Tuning a nanobody against a helix-turn-helix protein from Novosphingobium

The target is a helix-turn-helix domain-containing protein from an unclassified Novosphingobium, and the sequence used may be just one domain of it. The site is mostly helical, with some loop and strand, and is rich in basic side chains. The binder is a 117-residue nanobody. All structures and effects on binding described here are computer predictions, not laboratory measurements.

Target sequence: MKNPMINSQLLAEQPDCASDFSKPLTLRISDVQRMTGLGRTKIYKLITNGELSIIKIGRATLIPLSSLEALLVRGQQHRS

Starting nanobody: QVQLVESGGGLVQAGDSLRLSCAASGRTYIIDDMGWFRQAPGKERERVASIDIDDGETDYADSVKGRFTISRDNAKRTLYLQMNTLKPEDTAVYYCAAFDGFGNDYWGQGTQVTVSS

Computed backbone of the complex, before any changes:
Amino acid sequence: MKNPMINSQLLAEQPDCASDFSKPLTLRISDVQRMTGLGRTKIYKLITNGELSIIKIGRATLIPLSSLEALLVRGQQHRS
Amino acid sequence: QVQLVESGGGLVQAGDSLRLSCAASGRTYIIDDMGWFRQAPGKERERVASIDIDDGETDYADSVKGRFTISRDNAKRTLYLQMNTLKPEDTAVYYCAAFDGFGNDYWGQGTQVTVSS
């Protein structure tokens, strides 16, 4: 399909500082707050509902970046 | 910048109720969310409940749903946790927490709740 190939080409063309080195594999809850503008209670609700995943490493509670990206994709589809 | 002081803890029997209070002071206008957390001996601190200050939306841990209610006084900077049908497994130090929009956390010193069989 033409759409997936067009998306791949667009990603290859962008020299984006945020994507130049690496994306973090995981995020702290505070990072999700800053990146999305969501408050802590709404983030907790998303975790409780299973819409955001968590990983515990020691005392750290982390959110996989892929989980946040999947959430944002679902949010775009609901708005359409 | 923000100070939190908990009160209302104590020793009660299973099935009893308690109401915890948390007085917030300082630069409280920066706070977007507040919540209650607890830590039992030998366990990690866990979320109990939280509330969005602007729209009042709440979230509860599954272990306390239907028994505990988080609320806030409209005119005051006081957070409450109404704890009903208390169980021995609710025994913990309970902490009030506040969160600003920049990812910073503010914590009280905690209040002990002990539930005996």
């Amino acid at each position: 399909m033409k759409n997936p190939m067009i998306n791949s080409q667009l990603l290859a063309e962008q020299p984006d500082c945020a994507s130049d080195f690496s994306k973090p594999l995981t995020l702290r809850i505070s990072d999700v707050q800053r990146m999305t503008g969501l408050g802590r209670t709404k983030i907790y609700k998303l975790i409780t509902n299973g819409e955001l995943s968590i990983i515990k490493i020691g005392r750290a509670t982390l959110i996989p970046l892929s989980s946040l990206e999947a959430l944002l994709v679902r949010g775009q589809q609901h708005r359409s | 910048q923000v100070q939190l002081v908990e009160s209302g803890g104590g020793l009660v029997q299973a099935g009893d109720s308690l109401r915890l209070s948390c007085a917030a002071s300082g630069r409280t206008y920066i706070i977007d969310d507040m919540g209650w957390f607890r830590q039992a001996p030998g366990k990690e601190r866990e979320r109990v409940a939280s509330i969005d200050i602007d729209d009042g939306e709440t979230d509860y841990a599954d272990s306390v749903k239907g028994r505990f209610t988080i609320s806030r006084d409209n005119a005051k900077r006081t957070l409450y946790l109404q704890m009903n049908t208390l169980k021995p497994e609710d025994t913990a130090v309970y902490y009030c927490a506040a969160f600003d929009g920049f990812g910073n956390d503010y914590w009280g010193q905690g209040t002990q709740v002990t539930v005996s069989s």

Numbering runs sequentially along each chain, with no antibody scheme, and every mutation is in the nanobody.

In trial 1, Asp100Glu + Gly103Tyr scores below the starting design. In CDR3, Asp100 hydrogen-bonds through its backbone to target Gln33, while Gly103 grazes target Ser30, Gln33, Arg34 and Arg40. The variant cannot be placed reliably on the target. A tyrosine may crowd the glycine's position, but either mutation could be responsible.

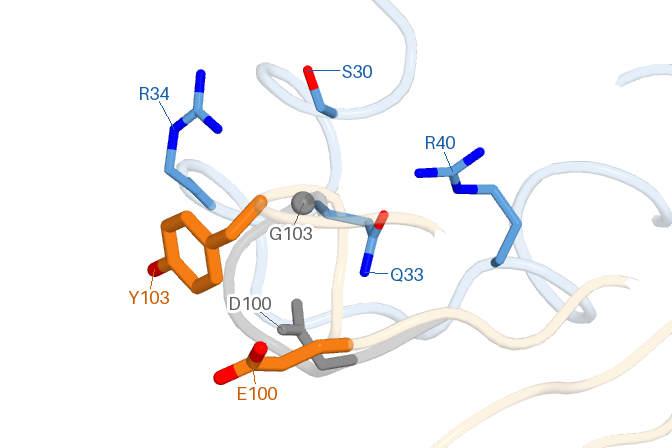
Asp100Glu + Gly103Tyr overlaid on the earlier pose near target Ser30, Gln33, Arg34 and Arg40, with old side chains gray, new ones orange and target residues blue. Dashes in these pictures mark polar contacts in a single prediction; a bond that most other predictions lack is treated as absent in the text.

Trial 2, Asp59Leu, leaves predicted binding essentially unchanged and is not kept. This CDR2 aspartate lies against target Tyr44 and Lys45 and hydrogen-bonds to target Thr48. Leucine keeps the packing but loses that bond, and the backbone bond from binder Thr58 to Lys45 also goes. Nonpolar contact may make up the difference.

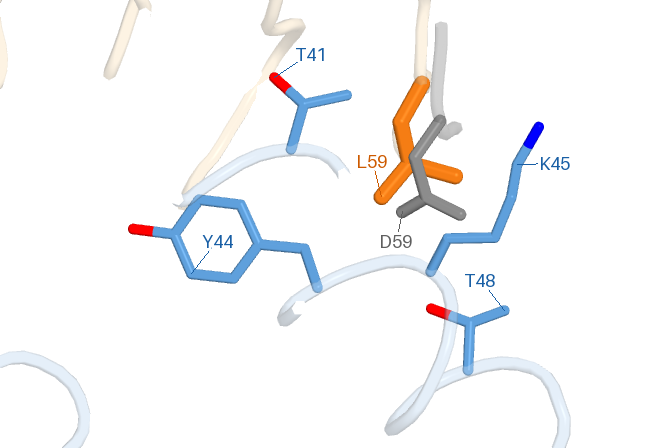
Asp59Leu beside target Thr41, Tyr44, Lys45 and Thr48.

With Asp33Asn + Phe102Trp, trial 3 is predicted to bind more weakly, and its pose is uncertain. Asp33 in CDR1 nestles against target Gly39, Arg40 and Thr41, hydrogen-bonding to the backbone of the latter two and to the Thr41 side chain. Backbone amides suit a carboxylate, so neutral asparagine may be a poor substitute. However, tryptophan also adds bulk where Phe102 makes a backbone bond to target Arg34.

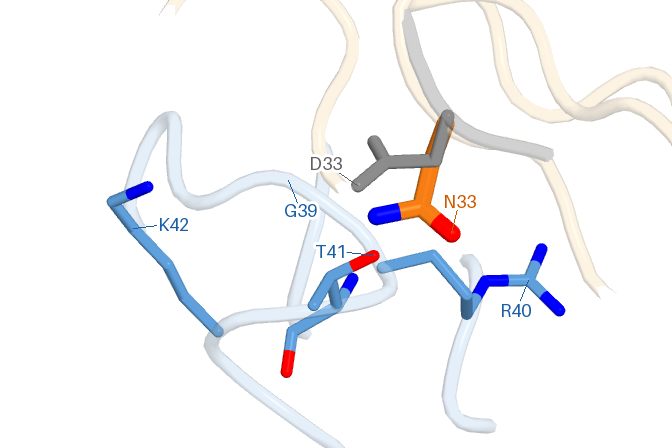
Asp33Asn overlaid on the earlier pose beside target Gly39, Arg40, Thr41 and Lys42.

Trial 4, Ser50Gly + Asp100Leu + Gly103Ser, is inferior by the score. Glycine removes the CDR2 side chain that hydrogen-bonds to target Thr41 and touches Thr41 and Tyr44, while the other mutations alter CDR3 near target Gln33. No dependable pose emerges, and the three effects cannot be separated.

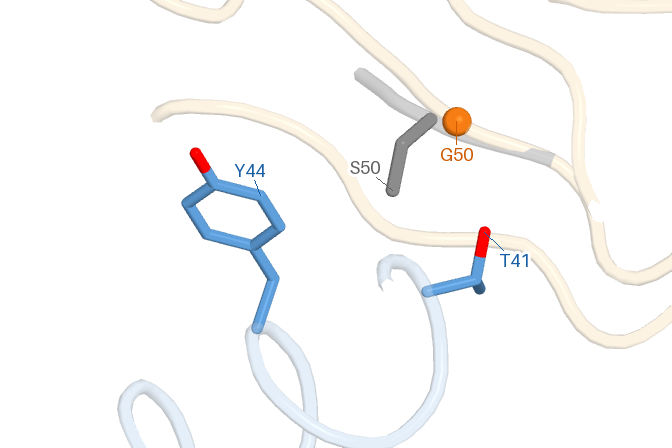
Ser50Gly beside target Thr41 and Tyr44.

For Ser50Val + Asp59Thr in trial 5, predicted binding is about the same, so the starting design stays. Valine lacks the hydroxyl that bonds to target Thr41 but still sits against Thr41 and Tyr44. Thr59 only brushes the surface that aspartate engaged. Both hydrogen bonds therefore look dispensable, perhaps because valine offers more nonpolar surface.

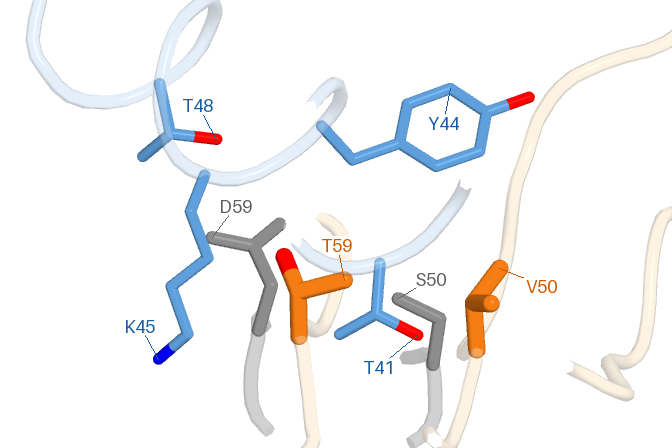
Ser50Val + Asp59Thr beside target Thr41, Tyr44, Lys45 and Thr48.

Trial 6, Gly103Phe + Asp105Phe, is expected to reduce affinity and yields no trustworthy pose. It puts a ring at the glycine and removes the charge with which Asp105, also in CDR3, forms a salt bridge to target Arg40. Crowding and the lost ion pair are both plausible causes.

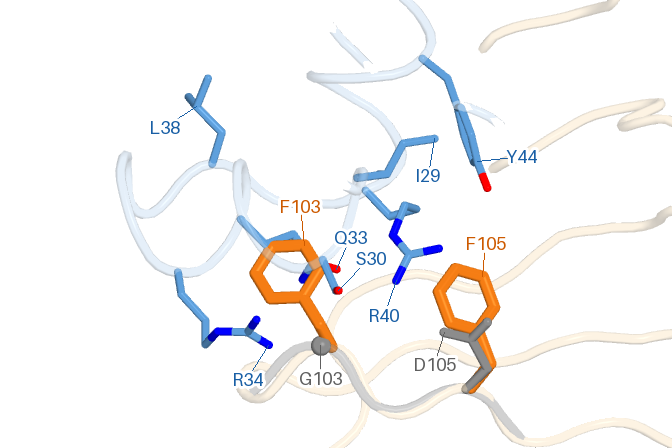
Gly103Phe + Asp105Phe overlaid on the earlier pose near target Ser30, Gln33, Arg34, Arg40 and Tyr44.

Asp32Asn, in trial 7, scores level with the starting design and is not kept. Neither side chain makes a lasting contact with the target from this CDR1 position, which probably explains why its charge matters so little.

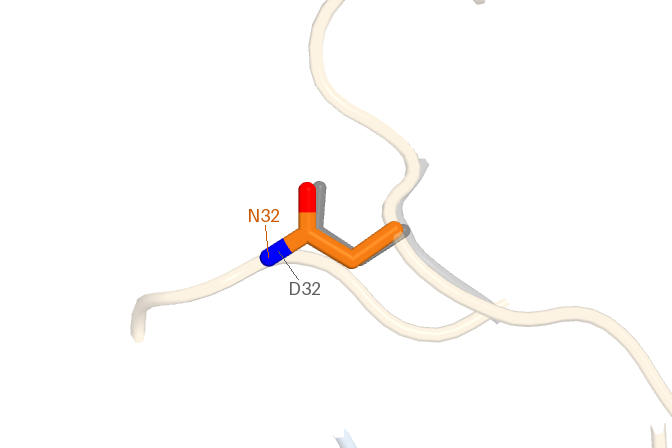
Asp32Asn, with no target residue close enough to be drawn.

In trial 8, Phe102Gln is predicted to bind more tightly and becomes the best design so far. Phenylalanine's only steady contact is its backbone bond to target Arg34, and glutamine merely skims target Gln33 and Arg34. The contacts do not explain the gain, though a polar side chain may suit this edge better than a ring with little to lean on.

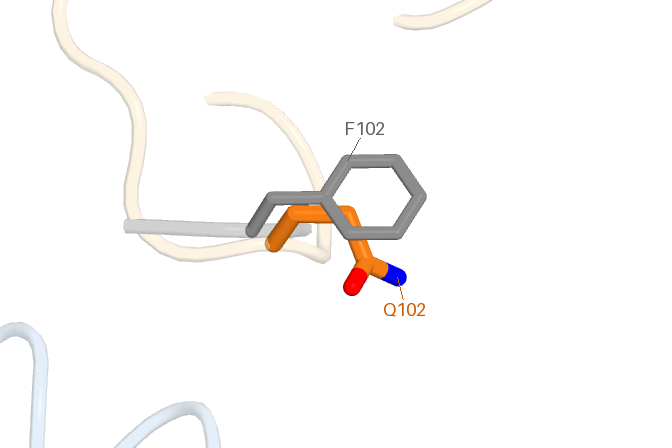
Phe102Gln, with no target residue near enough to be shown.

Trial 9, Asp52Ser + Asp100Gln + Gly103Thr, scores far below the Gln102 design, with no reliable placement. Asp52 in CDR2 forms a salt bridge with target Lys42 and a backbone bond to target Thr41. Serine cannot supply the charge, but the two CDR3 mutations could contribute just as much.

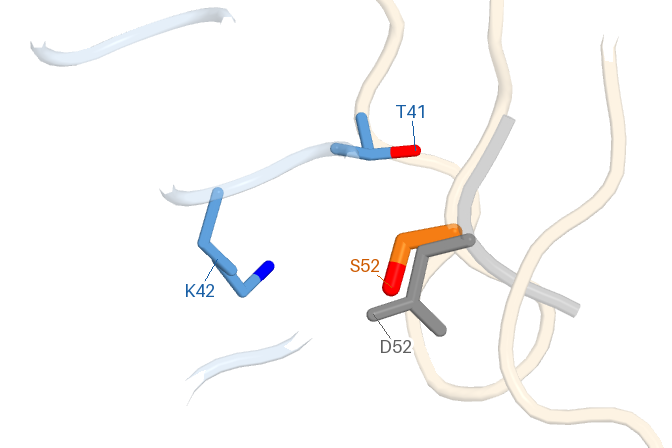
Asp52Ser beside target Thr41 and Lys42.

Asp52Asn + Asp100Arg, in trial 10, greatly reduces predicted binding and again leaves the pose unresolved. Asparagine keeps aspartate's shape without its charge for target Lys42, and arginine brings a positive charge toward a basic surface. An electrostatic penalty is a reasonable inference, though neither mutation is tested alone.

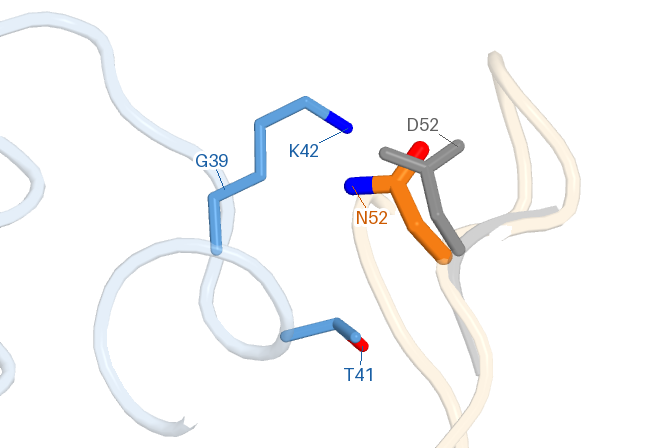
Asp52Asn overlaid on the earlier pose beside target Gly39, Thr41 and Lys42.

Trial 11, Asp33Trp + Glu57Trp, is predicted to bind far more weakly. Large rings replace both the carboxylate at target Arg40 and Thr41 and the CDR2 glutamate that pairs with target Lys42 and rests against Lys45. The complex has no well-defined arrangement, consistent with lost charge, excess bulk or both.

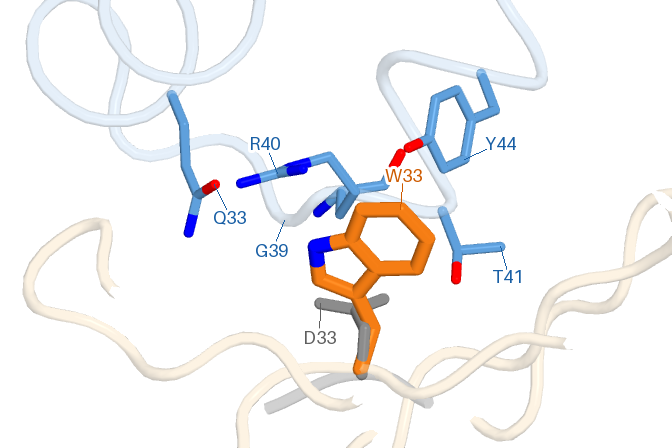
Asp33Trp overlaid on the earlier pose near target Gly39, Arg40, Thr41 and Tyr44.

In trial 12, Asp33Tyr is far inferior by the score and also lacks a dependable pose. This isolates position 33, where one substitution is enough to undo the predicted interface. Together with the asparagine and tryptophan variants, it suggests that the backbone of target Arg40 and Thr41 calls for a small, charged hydrogen-bond acceptor.

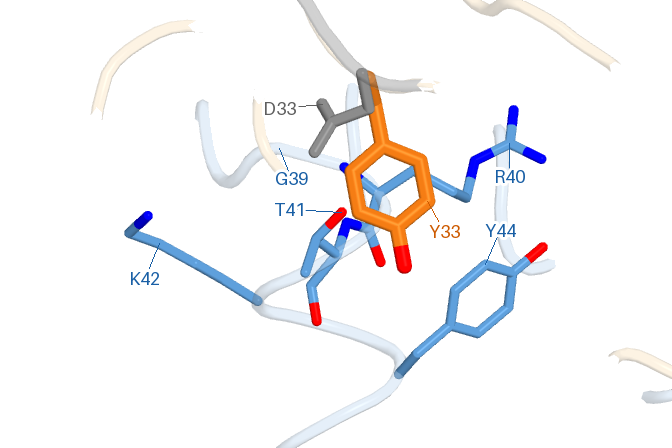
Asp33Tyr overlaid on the earlier pose near target Gly39, Arg40, Thr41, Lys42 and Tyr44.

Trial 13, Ser50Thr + Asp105Glu, is expected to enhance affinity, and both mutations join Gln102 in the best design so far. Threonine keeps the hydrogen bond to target Thr41 and the contact with Tyr44 while adding a methyl group. Glutamate keeps the salt bridge to target Arg40 with a longer reach. The fit may be subtly better, but the credit belongs to the pair.

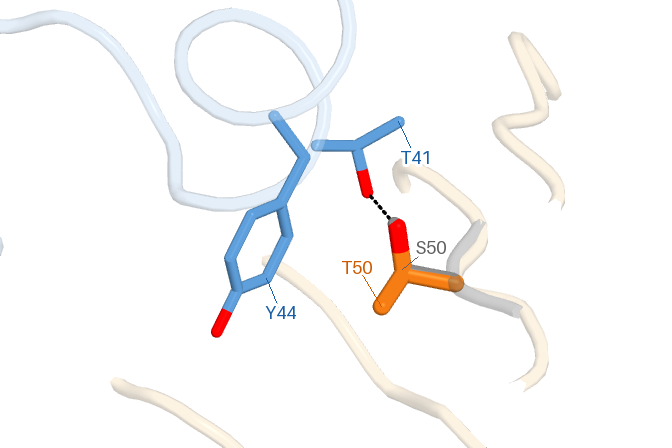
Ser50Thr beside target Thr41 and Tyr44.

Gly101Leu, in trial 14, scores below that design. The CDR3 glycine just reaches target Gln33, whereas leucine also glances off Arg34, Gly37, Leu38 and Gly39, and binder Asp52 gains contact with target Thr41. The extra contacts do not account for the decline, and leucine finds no firm seat.

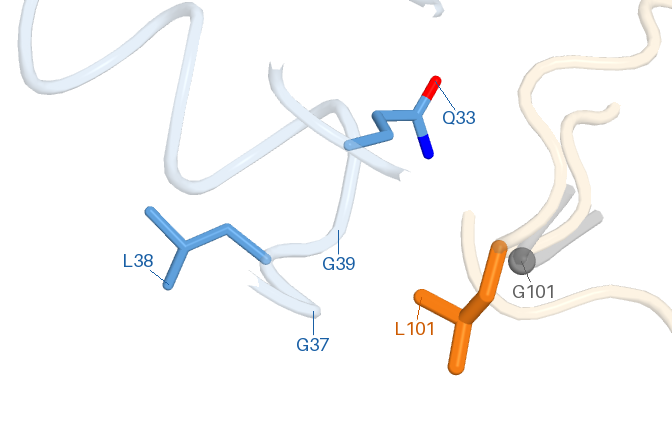
Gly101Leu beside target Gln33, Gly37, Leu38 and Gly39.

With Asp32Asn + Asp59Leu + Gly101Leu in trial 15, predicted binding is improved, and all three are carried forward. Asn32 lightly touches target Gly39, Leu59 lies against target Tyr44 and Lys45 without the Thr48 bond, and Leu101 makes the same glancing contacts as before. Binder Glu57 gains a salt bridge to target Lys45, and Glu105 now also lies along target Arg40. Meanwhile, the backbone bonds from binder Ile51 and Asp52 to target Thr41 disappear, as does a contact between framework Glu44 and target Arg59. Singly, the first two mutations were neutral in the starting design and the third was unfavorable in trial 14. The gain thus seems to depend on context, perhaps through a small shift of the interface.

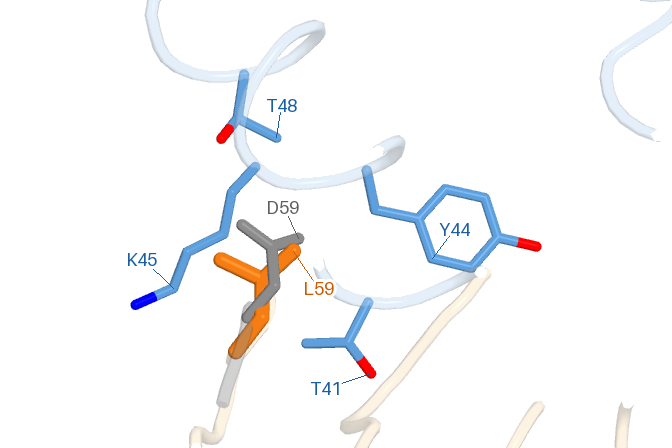
Asp59Leu next to target Thr41, Tyr44, Lys45 and Thr48.

Trial 16, Tyr29Asp + Ile30Tyr, leaves predicted binding much as it was and is not kept. Neither CDR1 position engages the target steadily before or after. Binder Glu44 regains its contact with target Arg59, to no evident benefit.

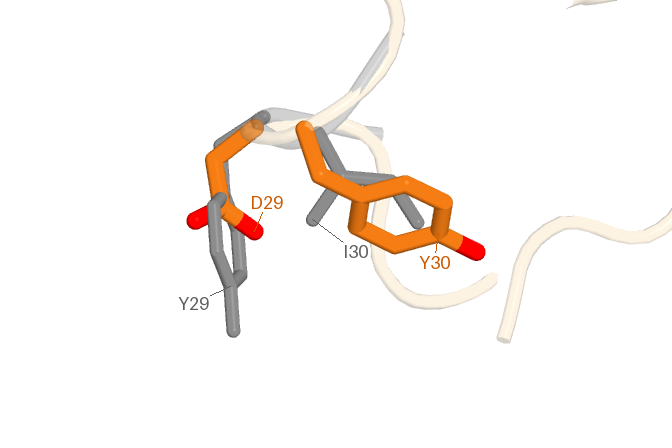
Tyr29Asp + Ile30Tyr, with no target residue close enough to appear.

The best design overall comes from trial 15 and carries Asp32Asn + Ser50Thr + Asp59Leu + Gly101Leu + Phe102Gln + Asp105Glu. It scores far above the start, and its interface is predicted with confidence.

Final nanobody: QVQLVESGGGLVQAGDSLRLSCAASGRTYIINDMGWFRQAPGKERERVATIDIDDGETLYADSVKGRFTISRDNAKRTLYLQMNTLKPEDTAVYYCAAFDLQGNEYWGQGTQVTVSS

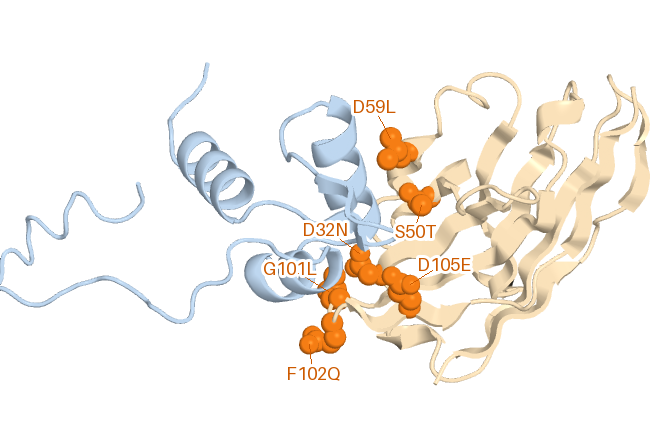
The whole final complex, with the target pale blue, the binder pale orange and side chains that differ from the start shown as orange spheres.

For this target, the predictions favor a binder that meets basic residues with carboxylates. The best-supported requirement is Asp33, bonded to target Arg40 and Thr41. Binder Asp52, Asp55 and Glu57 surround target Lys42, with Glu57 also reaching Lys45, while Glu105 pairs with target Arg40 and framework Glu44 with target Lys56. Nonpolar contact suits target Tyr44, which is covered by binder Phe37, Arg47, Thr50 and Leu59, and binder Phe99 rests against target Arg40. Position 50 does well with a small side chain such as threonine, and position 102 with glutamine rather than phenylalanine.

The predictions argue against replacing Asp33, especially with a ring. They also suggest keeping the acids at 52, 57 and 105 and leaving Asp100 and Gly103 alone, although the setbacks at those positions all involve several mutations at once. Binder positions 29 and 30 appear tolerant, and Leu101 is favored only in the company of Asn32 and Leu59.